Editing a minibinder against a dinitrogenase iron-molybdenum cofactor biosynthesis protein

The surface covered by the binder consisted mostly of loops, with a few helical residues among them, and it mixed hydrophobic side chains with polar groups and several arginines. It belonged to a dinitrogenase iron-molybdenum cofactor biosynthesis protein from Desulfolutivibrio.

Target sequence: MNEKTPVAPRPCLVCLACYEDRLASLLETAASLRLYRVADGRAIFAGECLMPGEGLPGLPGALRRAGVNRLVCGGATCRCVEMFLAAGIRMDPWIAGQVDEVLEAVVHDRVAALRAPGICPRRAAGGRGGRGRQ

Starting binder, 69 residues: SDNSVNGIVKRIVKYLEDKGIDVLNLRLKYDKKTKTARLIMLLDSGEIIRIKFVGVEEEVDEYEGDDIN

A model of the two together, with the target as the first chain:
């Protein structure tokens, strides 16, 4: 992967799917869809997008009309991720953190560091119904 | 509907958020042969919640979760 010094402006408008001052646990449960203009090492609040009346199926179109290039959110279905990619929107699902943390990660191209931990696979031999772990 | 697996899962997640608990990862899988949906949630405490839904006749919006090490 060619990592270069910034040569041109980053994509202009990023949407964060939020609950209060953090990313919502799931995209579909987000209370607000906040837009930020990201350029030159800064992120500046640029408004909110409303969830369309038809819900998530209408959201890619709404974000495109608003000029949004990127969506950062919590959990999303595989079908949902495909839907946004088909609409030309870069999607970073399964991200958790406070809005300011997430914005800093976006600005510094480190969003992957905020990805949720994995879920343990099913137990193999011996047991039914495991106990919670440390 | 509110009584569907999809509706119940959304309400559980919103309830946890309202209590200040973040659901960091979630897997929801449906087996049509057995009409069973299985939910696994990882909470920000590190706790894992598992719920099995039986007799599921409706469509389930599956979540694969994120299995990053």
């Amino acid at each position: 992967m060619n990592e270069k010094t910034p040569v041109a402006p980053r994509p202009c408008l990023v949407c964060l799917a939020c609950y209060e001052d953090r990313l919502a646990s799931l995209l579909e449960t987000a209370a607000s869809l906040r837009l930020y203009r990201v350029a030159d090492g800064r992120a500046i609040f640029a408004g909110e997008c409303l969830m369309p009346g038809e819900g998530l199926p209408g959201l890619p179109g709404a974000l495109r009309r608003a000029g949004v290039n990127r969506l950062v959110c919590g959990g999303a279905t595989c079908r949902c991720v495909e839907m946004f990619l088909a609409a030309g929107i870069r999607m970073d699902p399964w991200i958790a953190g406070q809005v300011d943390e997430v914005l800093e990660a976006v600005v510094h191209d480190r969003v992957a560091a905020l990805r949720a931990p994995g879920i343990c696979p099913r137990r193999a031999a011996g047991g039914r119904g495991g106990r919670g772990r440390q | 509907s509110d009584n569907s697996v999809n509706g119940i899962v959304k309400r559980i997640v919103k309830y946890l958020e309202d209590k200040g608990i973040d659901v960091l990862n979630l897997r929801l899988k449906y087996d049509k042969k057995t009409k069973t949906a299985r939910l696994i949630m990882l909470l920000d405490s590190g706790e894992i919640i598992r719920i099995k839904f039986v007799g599921v006749e409706e469509e389930v919006d599956e979540y694969e979760g994120d299995d990053i090490n």

All structures here were predicted, and every binding outcome was inferred from them without any measurement. Each mutant was compared with the parent sequence, meaning the best design up to that point.

The first mutant carried V13W, in the binder's helix, where valine rested against target L26. With V13W, the modelled complex seemed far more loosely bound. The binder no longer had a reliable placement, perhaps because tryptophan was too large for the space that valine had filled. The edit was dropped.

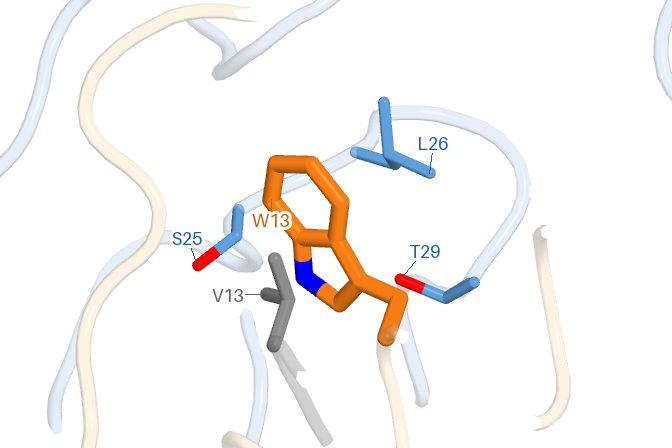
V13W near target S25, L26 and T29, with the old side chain in gray, the new one in orange and target residues in blue. In every panel, a dashed line is a polar contact in that particular model; the text follows the consensus of the predictions, so the two can differ.

The edit L26Y changed the binder's own L26, a first-strand residue that lay against target W94. Introducing it gave much looser predicted binding, with no dependable bound arrangement. A rigid ring with a polar hydroxyl probably fitted this hydrophobic spot poorly, and leucine stayed.

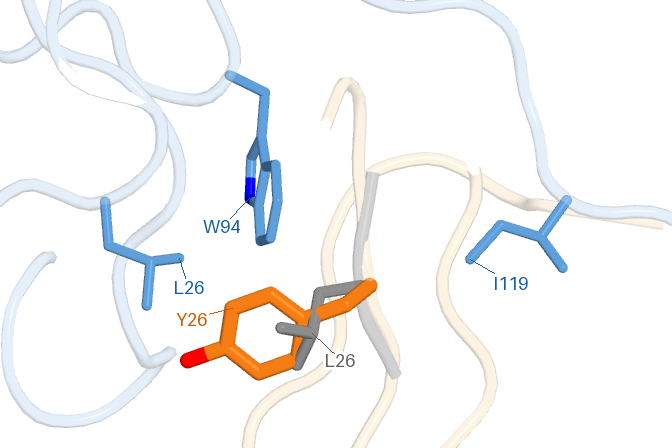
L26Y laid onto the parent's pose, with target L26, W94 and I119.

E64I replaced a binder loop glutamate that touched target C78. Computationally, this mutant bound very unfavorably compared with the parent sequence. Isoleucine still touched C78, while binder D61 lost its salt bridge to target R79. These modest changes did not clearly explain so large a decline. Glutamate was retained.

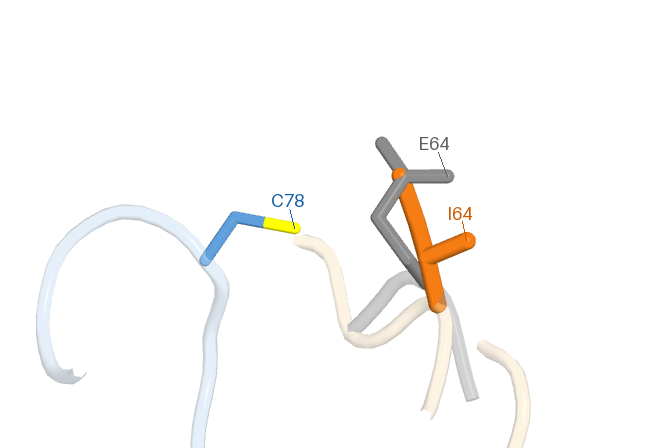
E64I beside target C78.

G65F altered the adjacent loop glycine, which only grazed target W94. For G65F, the model expected binding to fall steeply, and it could not place the binder with confidence. Glycine permits backbone angles that other residues resist, so the loop may have needed its flexibility or its small size. The edit was discarded.

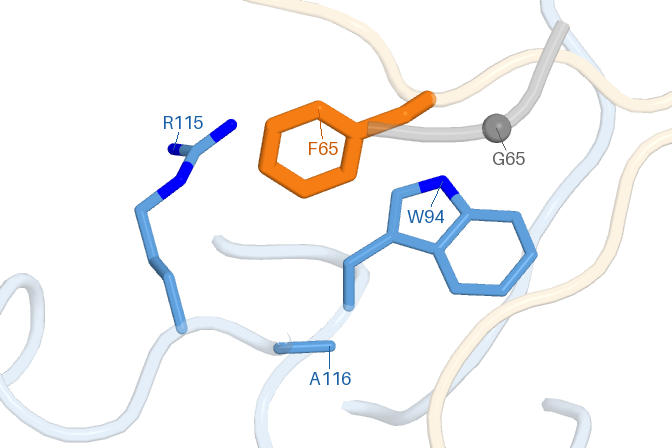
G65F with target W94, R115 and A116.

E62D shortened a binder loop residue that had only faint contact with target T77 and C78. With E62D, the predicted complex seemed more tightly bound. The backbone of D62 now formed a hydrogen bond with the backbone of C78. Binder D61 gained packing and a hydrogen bond with T77, and binder E17 gained a salt bridge to target R22. In exchange, D61 lost its salt bridge to target R79, and binder K14 and D66 lost their packing against target T29 and W94, respectively. The shorter side chain may have let the loop settle closer to the target's main chain. E62D entered the parent sequence.

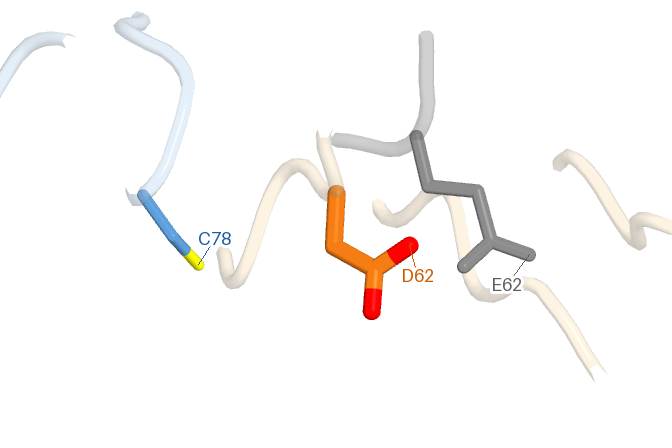
E62D beside target C78.

D61E lengthened the neighboring aspartate, which lay against target T77 and R79 and hydrogen-bonded to T77 and the R79 backbone. Introducing it loosened the predicted binding. Glutamate kept the packing and the T77 bond and traded the backbone bond for a salt bridge with R79, but the binder shifted on the target. The extra reach may have displaced the loop, so D61 remained.

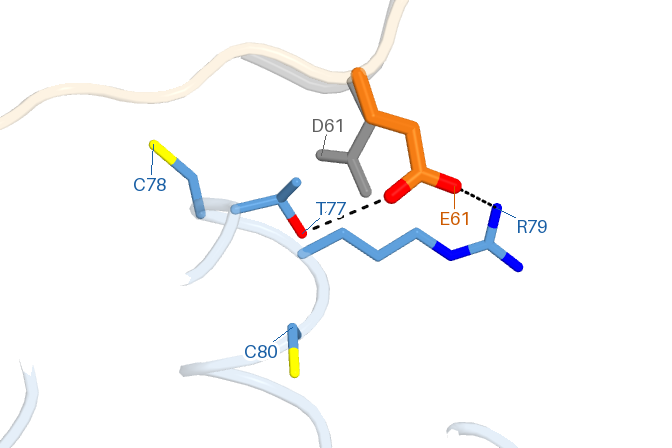
D61E with target T77, C78, R79 and C80.

Y63K replaced a binder loop tyrosine that nestled among target L26, G75, A76, T77 and W94 and hydrogen-bonded to target E28. Computationally, the mutant bound far less favorably than the parent sequence. No trustworthy pose emerged. A slender, charged lysine presumably could not stand in for a broad ring in this largely uncharged site, and tyrosine was kept.

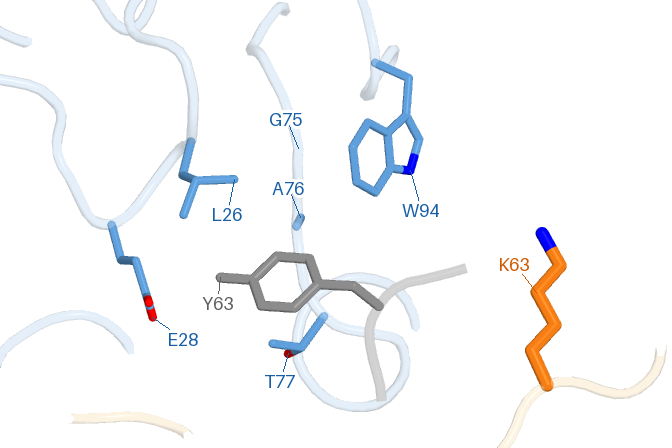
Y63K laid onto the parent's pose, with target L26, E28, G75, A76, T77 and W94.

V23T changed a binder loop valine whose backbone hydrogen-bonded to target S25. For V23T, the model expected binding to fall sharply, and the binder's position became uncertain. Threonine has nearly the shape of valine, so added polarity may have unsettled the loop, although the backbone contact alone could not explain the result. The edit was dropped.

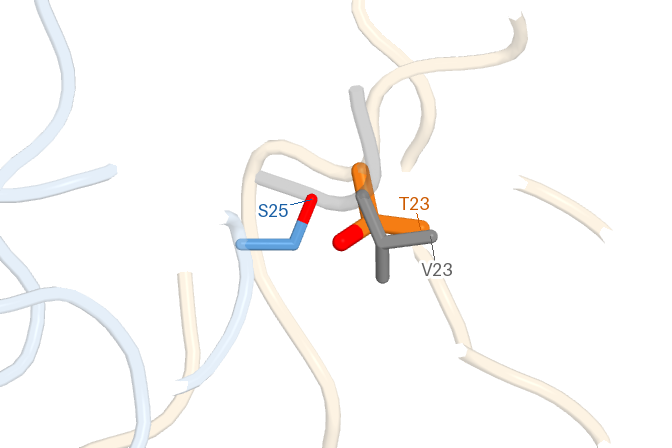
V23T laid onto the parent's pose, with target S25.

L26F returned to the binder leucine that leaned on target W94. With L26F, the modelled complex seemed more loosely bound. Phenylalanine touched both W94 and target L26, which binder K10 now also reached. However, binder Y63 lost contact with target G75, and binder E17 lost its packing against target S25 and a hydrogen bond to target T29. Together with L26Y, this suggested that an aromatic ring crowded its neighbors and that a hydroxyl made matters worse. Leucine again stayed.

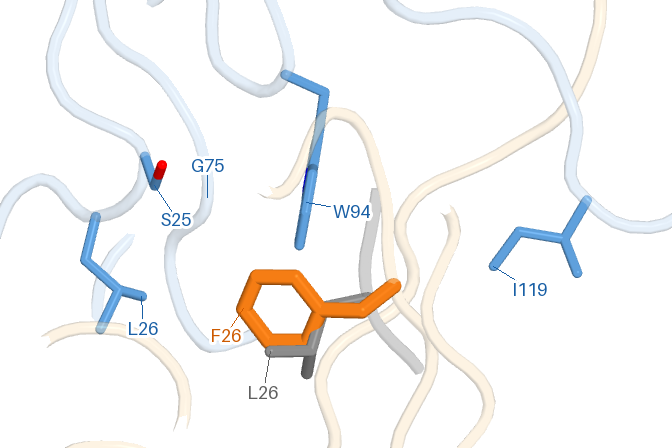
L26F with target S25, L26, G75, W94 and I119.

V23H revisited the valine whose main chain bonded to target S25. Introducing histidine gave far looser predicted binding, without a credible docked structure. Both replacements at this position were more polar than valine, which suggested that a nonpolar side chain helped hold the backbone in place. The parent sequence was unchanged.

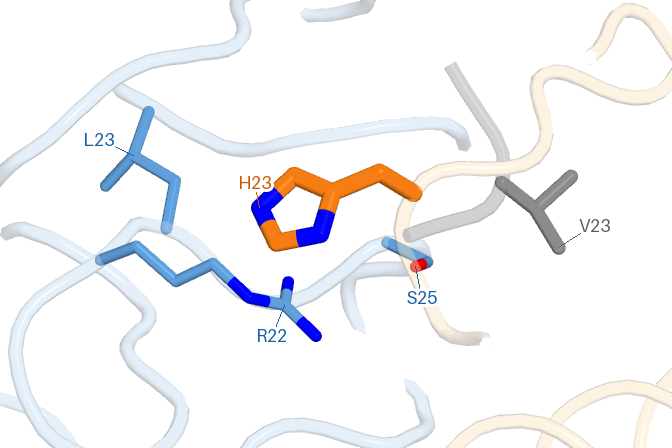
V23H laid onto the parent's pose, with target R22, L23 and S25.

K10R exchanged a lysine in the binder's helix that rested on target E28. Computationally, the binder carrying K10R bound unfavorably compared with the parent sequence. Arginine kept the contact and added a salt bridge to E28, but binder E17 lost its packing against target S25. A surface ion pair competes with water and may have been worth too little to offset a disturbance along the helix. Lysine was retained.

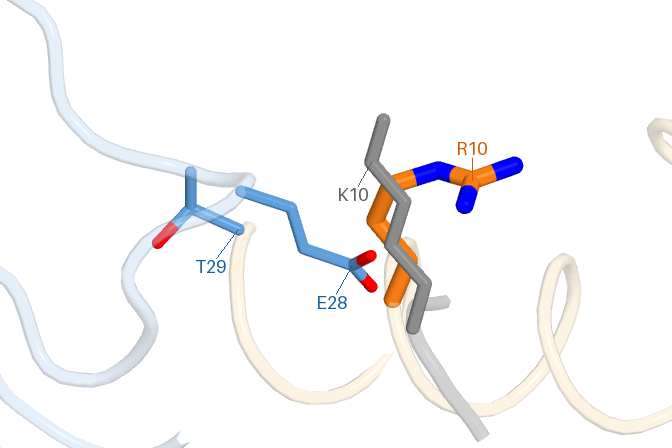
K10R with target E28 and T29.

E17Q removed the charge from a helix glutamate that touched target Y19 and S25, formed a salt bridge with target R22, and hydrogen-bonded to target T29 and to both the side chain and backbone of S25. For E17Q, the model expected binding to rise. Glutamine kept the Y19 contact and the bonds to T29 and the S25 backbone, and added a bond to the T29 backbone. The salt bridge and the other S25 contacts disappeared, as did a hydrogen bond from binder D22 to S25. An amide can donate hydrogen bonds as well as accept them, which probably suited this stretch of exposed target backbone. E17Q joined E62D in the parent sequence.

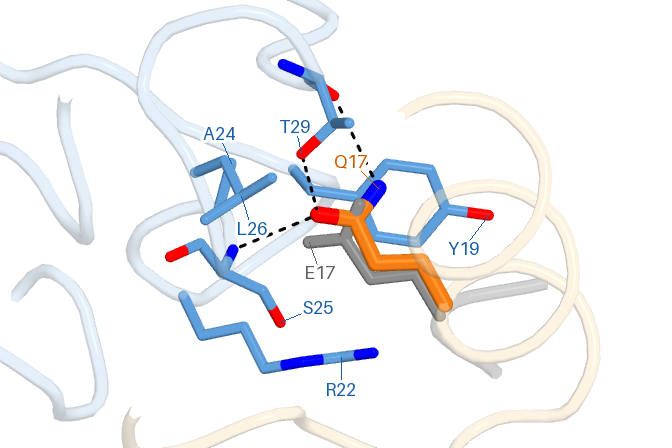
E17Q with target Y19, R22, A24, S25, L26 and T29.

D62Y altered the loop aspartate whose backbone paired with that of target C78. With D62Y, the predicted complex seemed more loosely bound. The pairing survived, but binder D61 lost its hydrogen bonds to target T77 and the R79 backbone, and binder D66 lost its salt bridge to target R115. Since aspartate outperformed both glutamate and tyrosine, a short side chain appeared to suit the loop's shape. D62 was kept.

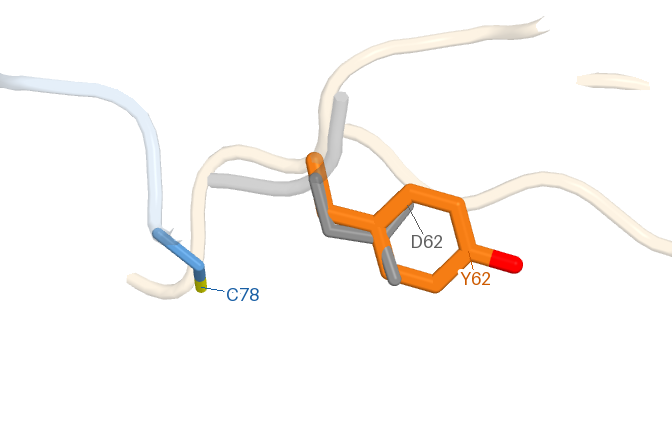
D62Y beside target C78.

R27M replaced an arginine in the binder's first strand that merely brushed target I119. Introducing it left predicted binding about steady. Methionine made no consistent contact with the target, so the position probably contributed little to the interface. The edit was not carried forward.

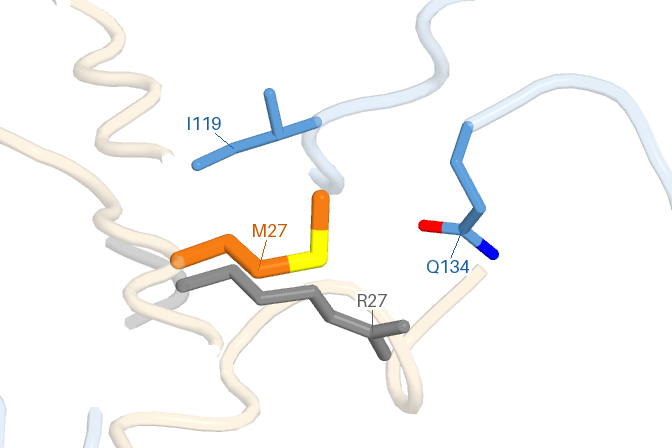
R27M with target I119 and Q134.

D66P changed a binder loop aspartate that lay against target R115 and formed a salt bridge with it. Computationally, this mutant bound favorably compared with the parent sequence. Proline gave up the ion pair but fitted against target W94, R115 and A116, and binder I68 reached target C120. Binder D61 regained its salt bridge to target R79, while losing its packing there and its hydrogen bonds to target T77 and the R79 backbone. The ring likely supplied a compact nonpolar surface and may also have stiffened the loop. D66P was added to the parent sequence.

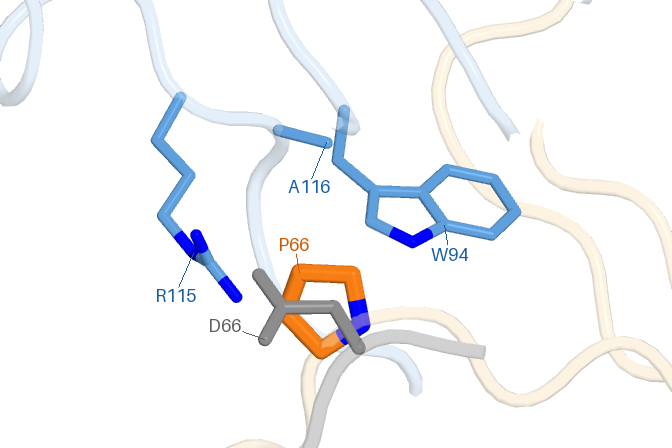
D66P with target W94, R115 and A116.

D67Q replaced the next loop residue, which skimmed target G118, I119 and P121. For D67Q, the model expected binding roughly to hold. Glutamine lightly touched only G118 and I119, while binder D61 gained packing against target R79 and binder I68 lost it against I119. The position seemed peripheral, and aspartate stayed.

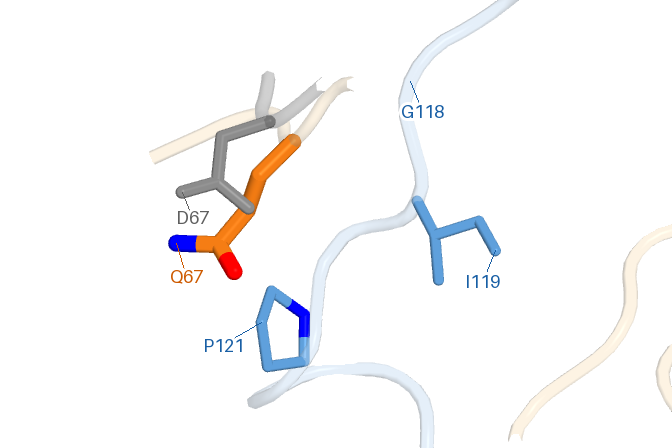
D67Q with target G118, I119 and P121.

The best design overall carried E17Q, E62D and D66P. It was predicted to bind far better than the starting binder, and its interface was modelled with confidence.

Final sequence: SDNSVNGIVKRIVKYLQDKGIDVLNLRLKYDKKTKTARLIMLLDSGEIIRIKFVGVEEEVDDYEGPDIN

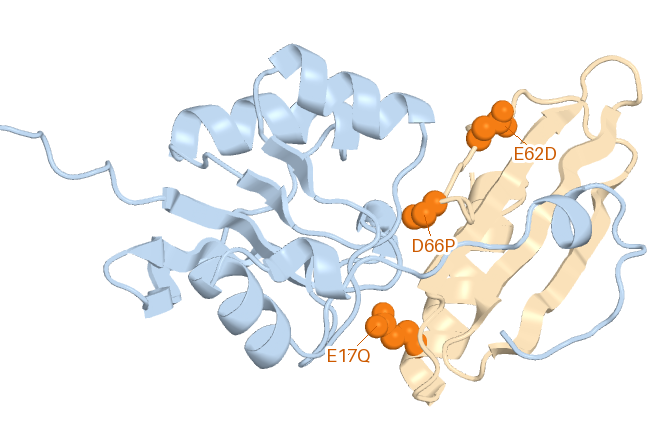
The final complex, with the target in pale blue, the binder in pale orange and the side chains from E17Q, E62D and D66P as orange spheres.

The predictions favored a binder with closely fitted nonpolar contacts around target L26 and W94. The aromatic ring of binder Y63 spanned both, flanked by the aliphatic binder residues V13 and L26. Nearby, binder L24, I40, L42 and I68 covered the target loop from P117 to C120, and binder N25 bonded to the P117 backbone, although none of these was edited.

Around that center, the predictions favored hydrogen bonds involving the main chain. A neutral amide was preferred at binder position 17, where glutamine bonded to the backbone of target L23 and S25 in the final model. Nonpolar V23 presented its backbone to target S25, and short D62 presented its backbone to target C78. The binder loop containing D62 also did best with aspartate at 61, glutamate at 64, glycine at 65 and proline at 66, whereas the edits at 27 and 67 made little difference.

The predictions disfavored large rings at binder positions 13, 26, 62 and 65, polar residues at 23, lysine at 63 and isoleucine at 64. They also disfavored the bulkier charged residues at 10 and 61, even though each added a salt bridge. On this surface, shape and backbone hydrogen bonding appeared to matter more to predicted binding than additional charge pairs.